User: Which surface of the DUF4440 domain-containing protein does this minibinder cover?

Target: MDGQEDSVRAAIAGEIRLLDREVRSSAVLMDQLMDPEFTEIGASGRLWDRASLVAALSEDPDPSTVPITVSDMEGELLAPGIVHLTYVSDDNGRRARRSSIWRRSEQGWRLYFHQGTLSSH

Starting binder: PMRIHPAGDAAAARELLRRALSGRDPDLELLKLFMAPDGTPALASIRDKDGREFAVFVQRRPGAPPDDPDRLFYSLYRVTNS

Modelled complex:
């Protein structure tokens, strides 16, 4: 009970930190929150890894001051040390349905996989 | 699964967090507190006297000076398990 809920809360906290634009602009913080084997499928279908995503964010920092908001978030512990999150993000009217897998390591919870699909809602 | 639902506005979120962090509000229990690297809260899980659980999310405005009163954005969610 406490272990499952605490794991899901930790993954949610990490996800919220990665939505924070200050965090996204820091290669050090991003590297700390992302699994060494991290991959992401972007809205265009492009596959990113940790190094390529961090490089892209460093080359084109988002100047927006509007916070990214979250709705319909659900979290579930699928196995020891593996949390699945799904939610809707809203970035200044740009909405996406998102799925993340967080994996626990000795250094803490890290994002292992992410995929976002742009939504017309 | 644990579910998060919007439950109030930014002012309500900020006030609930303030009450929970004070450690002196008998109607609230701070369940978990996750800190951002800058030493401010990132997420707080809070239970009220009726057993309802809430989460307060805190995000930062990029590039804002540390003393800017509007640099932090607060959101309030109701947390349920099914």
């Amino acid at each position: 009970m406490d272990g499952q809920e605490d794991s899901v809360r930790a993954a949610i906290a990490g996800e919220i930190r990665l939505l924070d634009r200050e965090v996204r602009s820091s290669a050090v913080l991003m590297d700390q929150l992302m699994d060494p084997e991290f991959t992401e499928i972007g809205a265009s279908g492009r596959l990113w890894d940790r190094a390529s995503l961090v490089a892209a964010l460093s080359e084109d920092p988002d100047p927006s001051t509007v916070p990214i908001t979250v709705s319909d978030m659900e979290g579930e512990l699928l196995a020891p040390g593996i949390v699945h999150l799904t939610y809707v993000s809203d970035d200044n009217g740009r909405r996406a349905r998102r799925s993340s897998i967080w994996r626990r390591s000795e250094q803490g919870w890290r994002l292992y996989f992410h995929q976002g699909t742009l939504s017309s809602h | 699964p644990m579910r998060i639902h919007p439950a109030g506005d930014a002012a309500a979120a900020r006030e609930l967090l303030r009450r929970a962090l004070s450690g002196r509000d008998p109607d609230l229990e701070l369940l978990k507190l996750f800190m951002a690297p800058d030493g401010t809260p990132a997420l707080a899980s809070i239970r009220d006297k009726d057993g309802r659980e809430f989460a307060v999310f805190v995000q930062r405005r990029p590039g804002a000076p540390p003393d800017d009163p509007d640099r932090l954005f607060y959101s309030l969610y109701r947390v349920t398990n099914s």

Advisor: It covers a helical face of the target, including Arg9, Ala13 and Ile16, and the loop and strand stretch from Pro67 to Gly75. All structures and outcomes here are computed predictions, untested by experiment.

User: Call the best design so far the reference. True or false: binder Lys32 to Tyr changes binding very little.

Advisor: True, as predicted. On the binder's second strand, lysine only grazes target Asp6 and Arg9. Tyrosine rests against target Arg9 and Ala10 without clear benefit, so Lys32 stays.

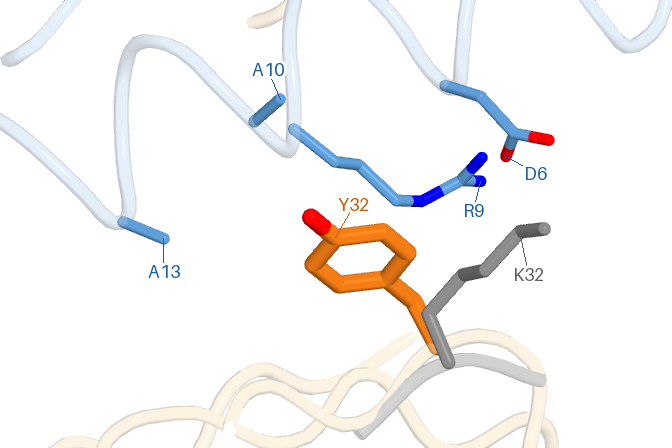
Lys32 to Tyr, old side chain gray and new orange, with target Asp6, Arg9, Ala10 and Ala13 in blue. Throughout, dashed lines are the polar contacts of just the one model drawn; a bond that most other predictions lack is treated as absent in the text.

User: Suppose a candidate combines Leu43 to Ile and Glu53 to Asp. Is that an upgrade?

Advisor: No, a large predicted downgrade. In the reference, Leu43 meets target Ala13 and Ile16, and Glu53 forms a salt bridge with target Arg9. The candidate cannot be placed reliably, and neither substitution can be blamed alone.

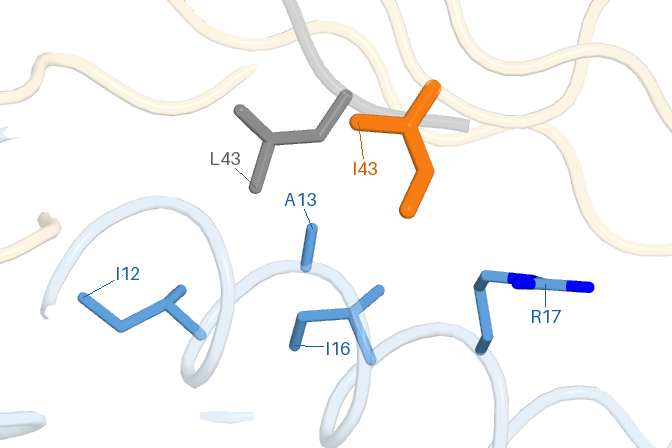
Leu43 to Ile, with target Ile12, Ala13, Ile16 and Arg17.

User: Predict the direction in which Tyr77 to Lys shifts affinity.

Advisor: Downward; affinity likely drops sharply. Tyr77, on the fifth strand, lies against target Val70 and hydrogen-bonds to its backbone. No dependable pose emerges with lysine, whose flexible, charged chain may be a poor replacement for the ring and hydroxyl.

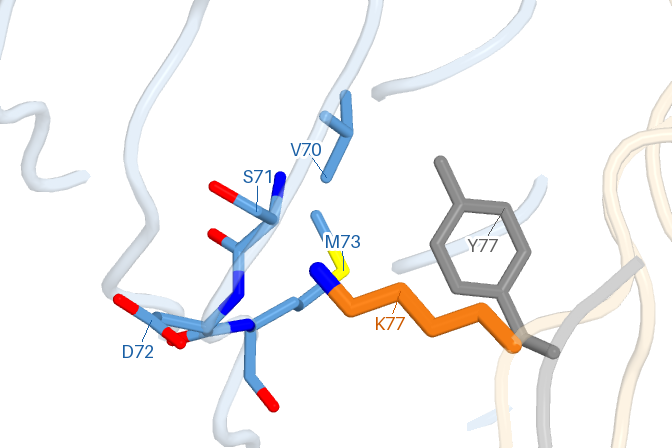
Tyr77 to Lys, laid onto the earlier pose, with target Val70 through Met73.

User: Would you expect Ser45 to Phe to loosen the binder's hold?

Advisor: No, the predicted hold tightens greatly, and this candidate becomes the reference. Serine, on the third strand, scarcely reaches target Arg9, whereas phenylalanine presses against Arg9 and Ile12. The ring probably fills empty space along arginine's hydrocarbon stem.

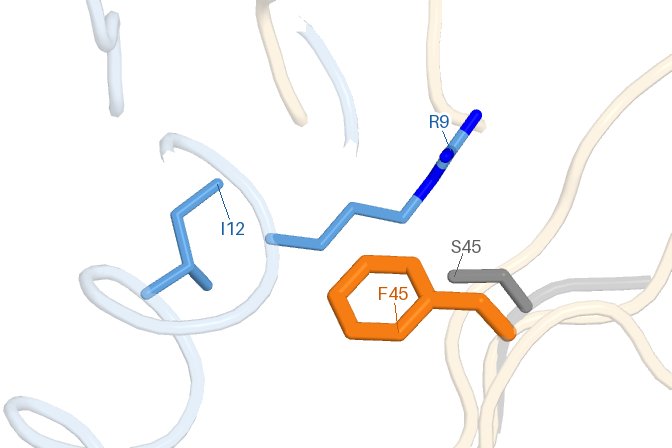
Ser45 to Phe, with target Arg9 and Ile12.

User: What is the expected outcome of Glu53 to Tyr?

Advisor: Binding is likely much impaired relative to the reference. The fourth strand gives up its salt bridge to target Arg9, a plausible cause, though the candidate's pose is too uncertain to interpret.

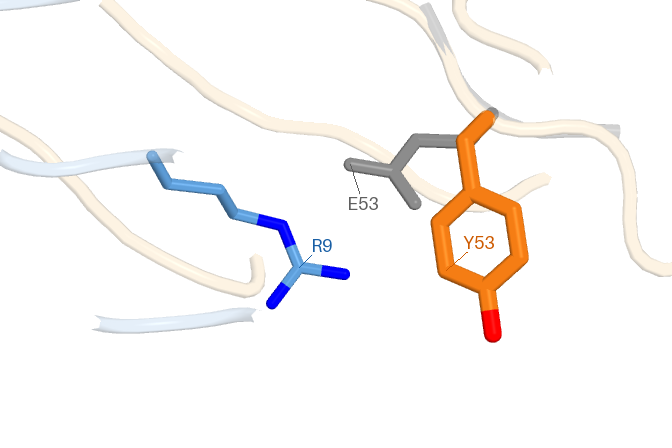
Glu53 to Tyr, laid onto the earlier pose, with target Arg9.

User: True or false: Pro1 to Arg with Phe57 to Ile changes binding very little.

Advisor: False; predicted binding improves, and both carry forward. Proline only skims the target, while Arg1 forms a salt bridge with target Glu76. Ile57 meets target Ile16, as phenylalanine does. The new charge pair may help, but the two contributions cannot be separated here.

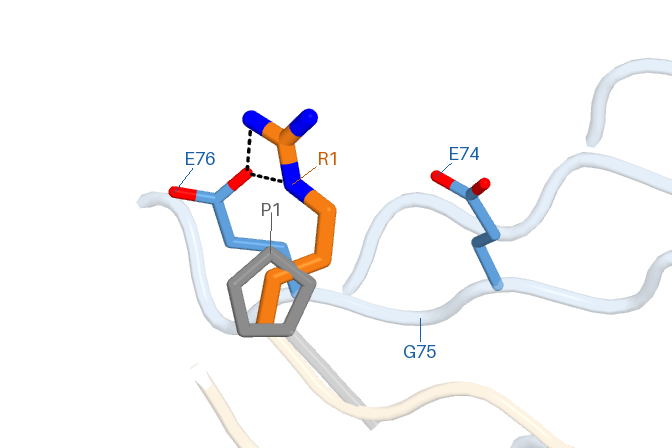
Pro1 to Arg, with target Glu74, Gly75 and Glu76.

User: Suppose the substitution is Phe45 to Glu. Is that an upgrade?

Advisor: No, a steep downgrade in modelled binding. Packing against target Arg9 and Ile12 disappears, and glutamate merely brushes Ala13. Binder Lys32 also loses a salt bridge to target Asp6. Despite the nearby arginine, this spot seems to prefer nonpolar bulk to negative charge.

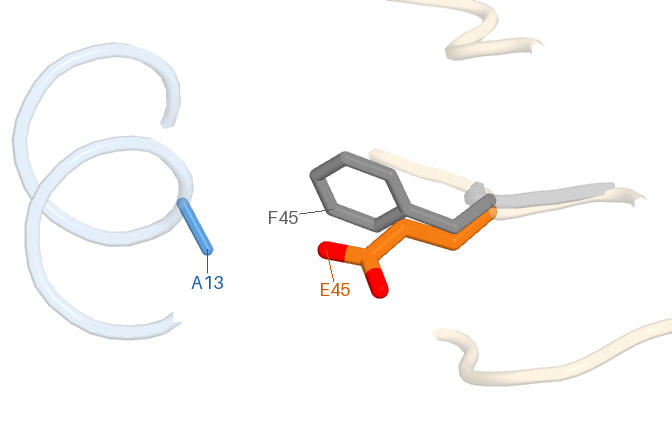
Phe45 to Glu, the old binder laid onto the new pose, with target Ala13.

User: Which way does Glu53 to Tyr shift affinity in the current reference?

Advisor: Downward; affinity likely drops. Here there is a pose to read, and tyrosine hardly touches target Arg9. That suggests the ring offers little in exchange for glutamate's salt bridge.

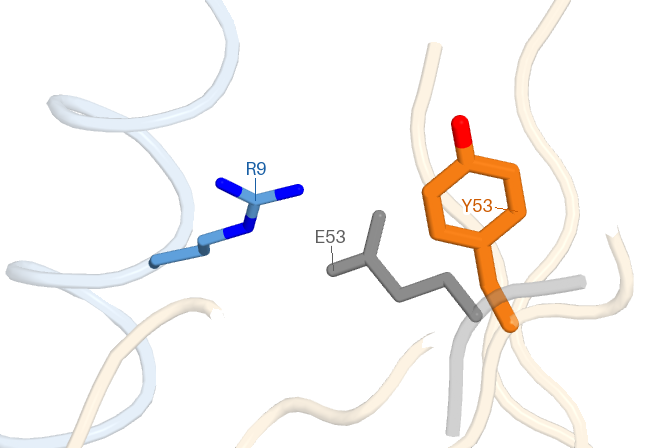
Glu53 to Tyr, with target Arg9.

User: Would you expect Gln59 to Phe to loosen the hold?

Advisor: No, the predicted hold is about the same. Glutamine, on the fourth strand, touches target Pro67 and hydrogen-bonds to the Ile68 backbone. Phenylalanine loses that bond but contacts target Ile16, Leu19, Asp20 and Pro67, perhaps an even trade. Gln59 stays.

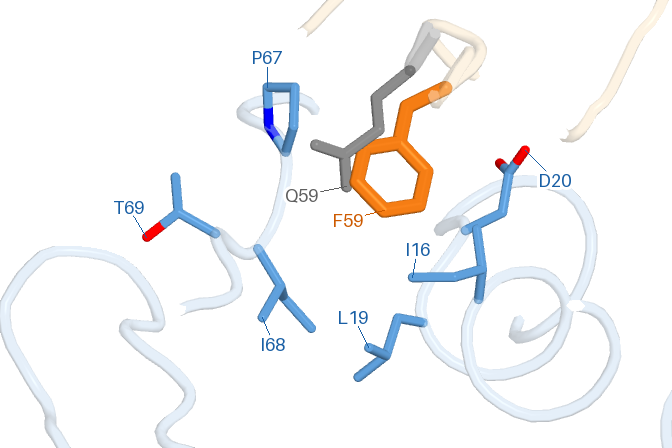
Gln59 to Phe, with target Ile16, Leu19, Asp20, Pro67 and Ile68.

User: Report the expected outcome of Phe73 to Ile.

Advisor: Likely comparable to the reference, which stands. Either side chain reaches from the fifth strand to target Pro67, so that contact apparently needs no aromatic ring.

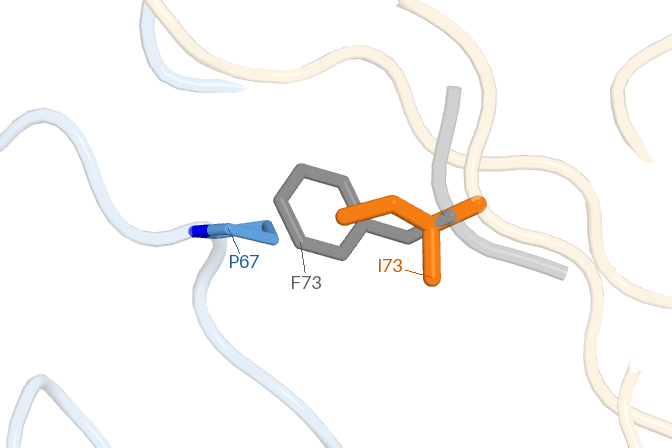
Phe73 to Ile, with target Pro67.

User: True or false: Leu43 to Val changes binding very little.

Advisor: True, in the predictions. This third-strand position shifts its contacts from target Ile12 and Ala13 to Ala13 and Ile16. The smaller side chain still finds nonpolar helix surface, which may be enough. Leu43 is retained.

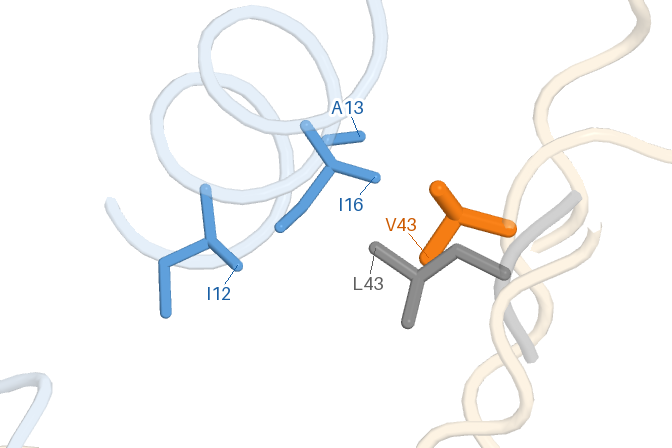
Leu43 to Val, with target Ile12, Ala13 and Ile16.

User: Suppose a candidate carries Arg1 to Leu. Is that an upgrade?

Advisor: No, more of a wash for predicted binding, so Arg1 stays. Leucine loses the salt bridge to target Glu76 and only grazes that strand. This cautions against crediting the bridge for the earlier paired gain.

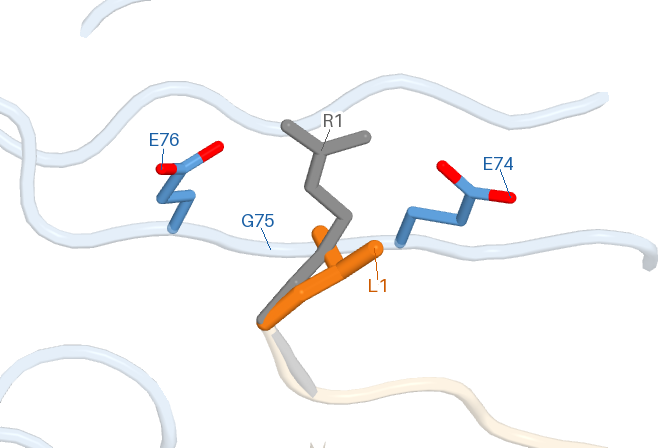
Arg1 to Leu, with target Glu74, Gly75 and Glu76.

User: Predict how Lys32 to Tyr shifts affinity in the current reference.

Advisor: Downward; affinity likely falls. Lys32 now touches target Arg9 and forms a salt bridge with Asp6. Tyrosine instead lies on target Ala10 and Ala13, and binder Phe34 loses its contacts there. The same substitution is neutral in the starting design, probably because there is less to lose.

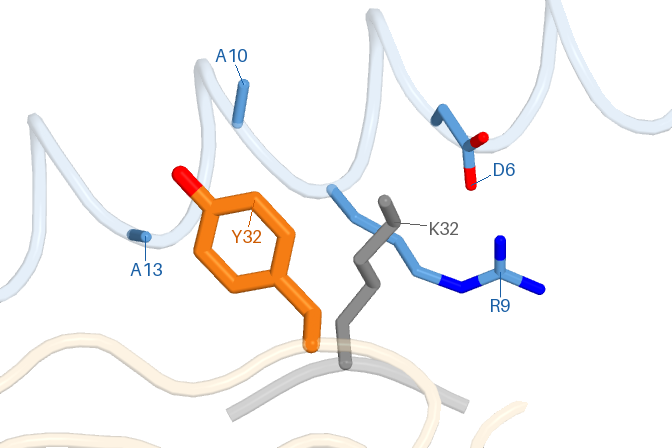
Lys32 to Tyr, with target Asp6, Arg9, Ala10 and Ala13.

User: Would Ile57 to Leu loosen the hold?

Advisor: No, the modelled hold is essentially unchanged, and Ile57 stays. Both isomers reach target Ile16 from the fourth strand. Binder Phe45 loses touch with target Ile12 at no evident cost.

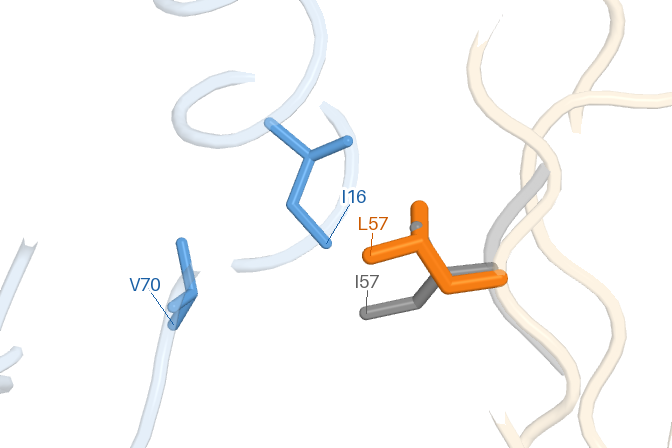
Ile57 to Leu, with target Ile16 and Val70.

User: Report the expected outcome of Ile4 to Asn with Tyr77 to Val.

Advisor: Likely severely impaired relative to the reference. Ile4 nestles against target Met73 and pairs with its backbone, while asparagine makes no lasting contact. Val77 touches target Val70 but lacks tyrosine's hydrogen bond. The binder shifts and sheds other first-strand contacts, and either substitution or both could be responsible.

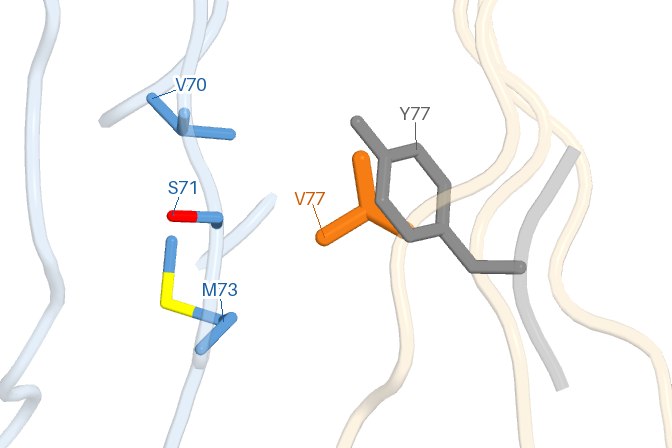
Tyr77 to Val, with target Val70, Ser71 and Met73.

User: True or false: Arg3 to Val with Glu53 to Gln changes binding very little.

Advisor: True, as computed, and neither is kept. Each loses a salt bridge, but Val3 still leans on target Glu74, and Gln53 hydrogen-bonds to target Arg9. A neutral polar partner of glutamate's length may satisfy that arginine, while avoiding repulsion from target Glu5.

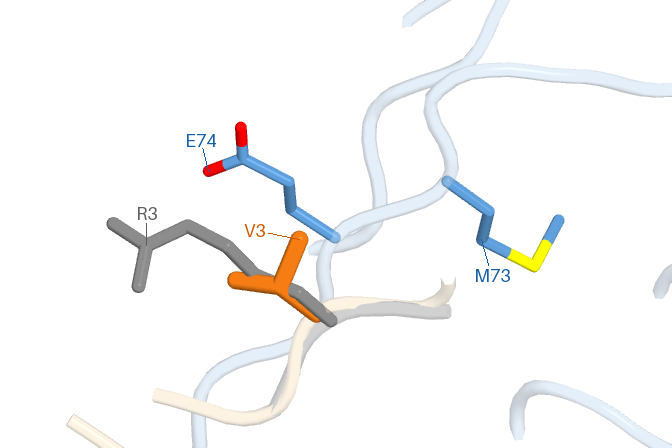
Arg3 to Val, with target Met73 and Glu74.

User: Suppose Phe73 to Val comes with Asn81 to Arg. Is that an upgrade?

Advisor: No, a predicted wash, leaving the reference in place. Val73 keeps the contact with target Pro67. Arg81 turns a simple contact with target Glu5 into a salt bridge but sits near the positive Arg9, so attraction and repulsion may cancel.

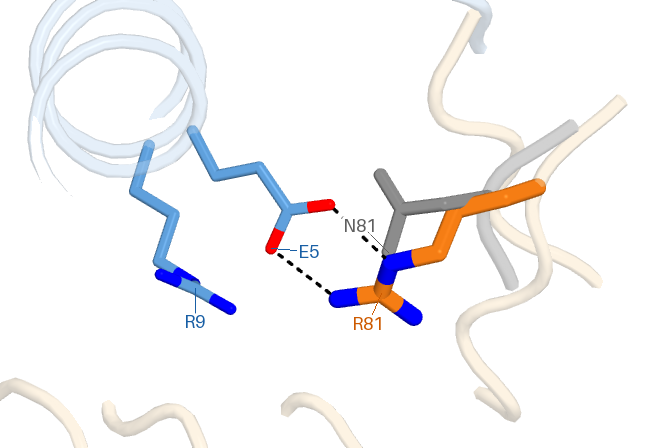
Asn81 to Arg, with target Glu5 and Arg9.

User: In which direction does Ile4 to Leu shift affinity?

Advisor: Upward; affinity likely rises, and this candidate becomes the reference. Both residues sit against target Met73 and make the same backbone hydrogen bond, so the contacts do not explain the gain.

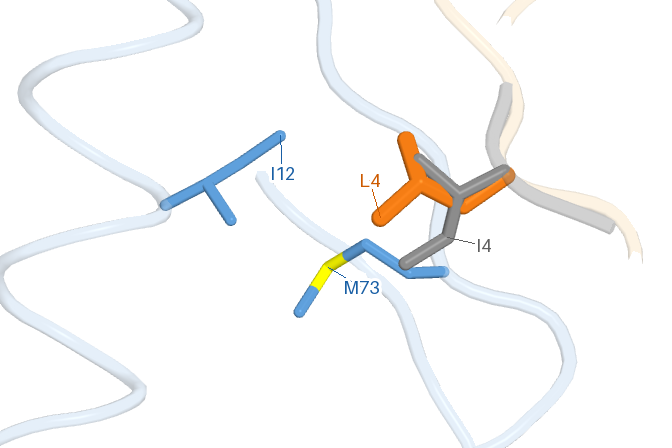
Ile4 to Leu, with target Ile12 and Met73.

User: Would you expect Phe34 to Gln with Met35 to Val to loosen the hold?

Advisor: No, the predicted hold is much the same, and neither carries forward. On the second strand, Phe34 covers target Arg9, Ala10 and Ala13. Gln34 instead touches target Ala13 and Arg17 and hydrogen-bonds to the Ala13 backbone. Val35's backbone bonds to target Arg17, which methionine only brushes. These gains may offset the lost ring contacts and the loss of binder Lys32's salt bridge.

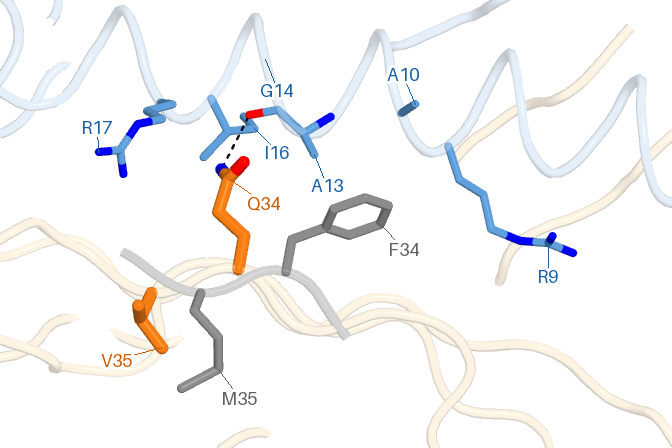
Phe34 to Gln and Met35 to Val, with target Arg9, Ala10, Ala13 and Arg17.

User: Which design ranks best overall?

Advisor: The one with Pro1 to Arg, Ile4 to Leu, Ser45 to Phe and Phe57 to Ile. Its predicted binding is far better than the start's, and its interface is modelled with confidence.

Final binder: RMRLHPAGDAAAARELLRRALSGRDPDLELLKLFMAPDGTPALAFIRDKDGREFAVIVQRRPGAPPDDPDRLFYSLYRVTNS

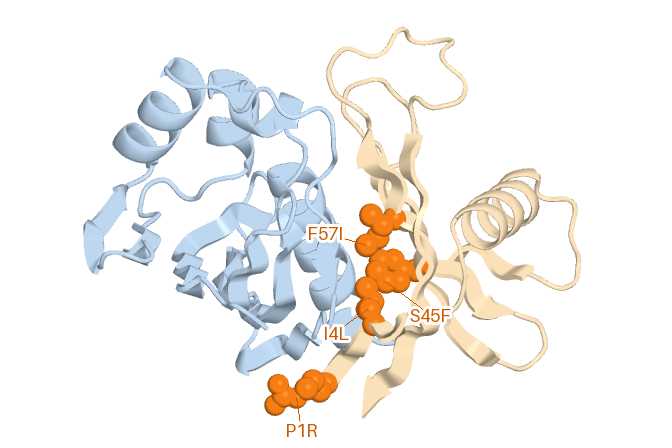
The final complex, target pale blue and binder pale orange, with side chains that differ from the start as orange spheres.

User: What does this target want from a binder?

Advisor: The predictions favor surrounding target Arg9 with nonpolar bulk from binder Phe45 and a polar partner at position 53, glutamate or possibly glutamine. In the improved designs they also favor binder Lys32 opposite target Asp6. Along the target's strand region, they favor binder Met2 and Leu4 pairing with the backbones of Gly75 and Met73, and binder Tyr77 bonding to the backbone of Val70.

Binder positions 43, 57 and 73 each accept more than one hydrophobic side chain, and the salt bridges from positions 1 and 3 each look dispensable. The predictions argue against glutamate at 45, tyrosine at 53, lysine at 77, and tyrosine at 32 once lysine's salt bridge has formed. They also disfavor Ile43 with Asp53 and Asn4 with Val77, though that evidence applies only to the pairs.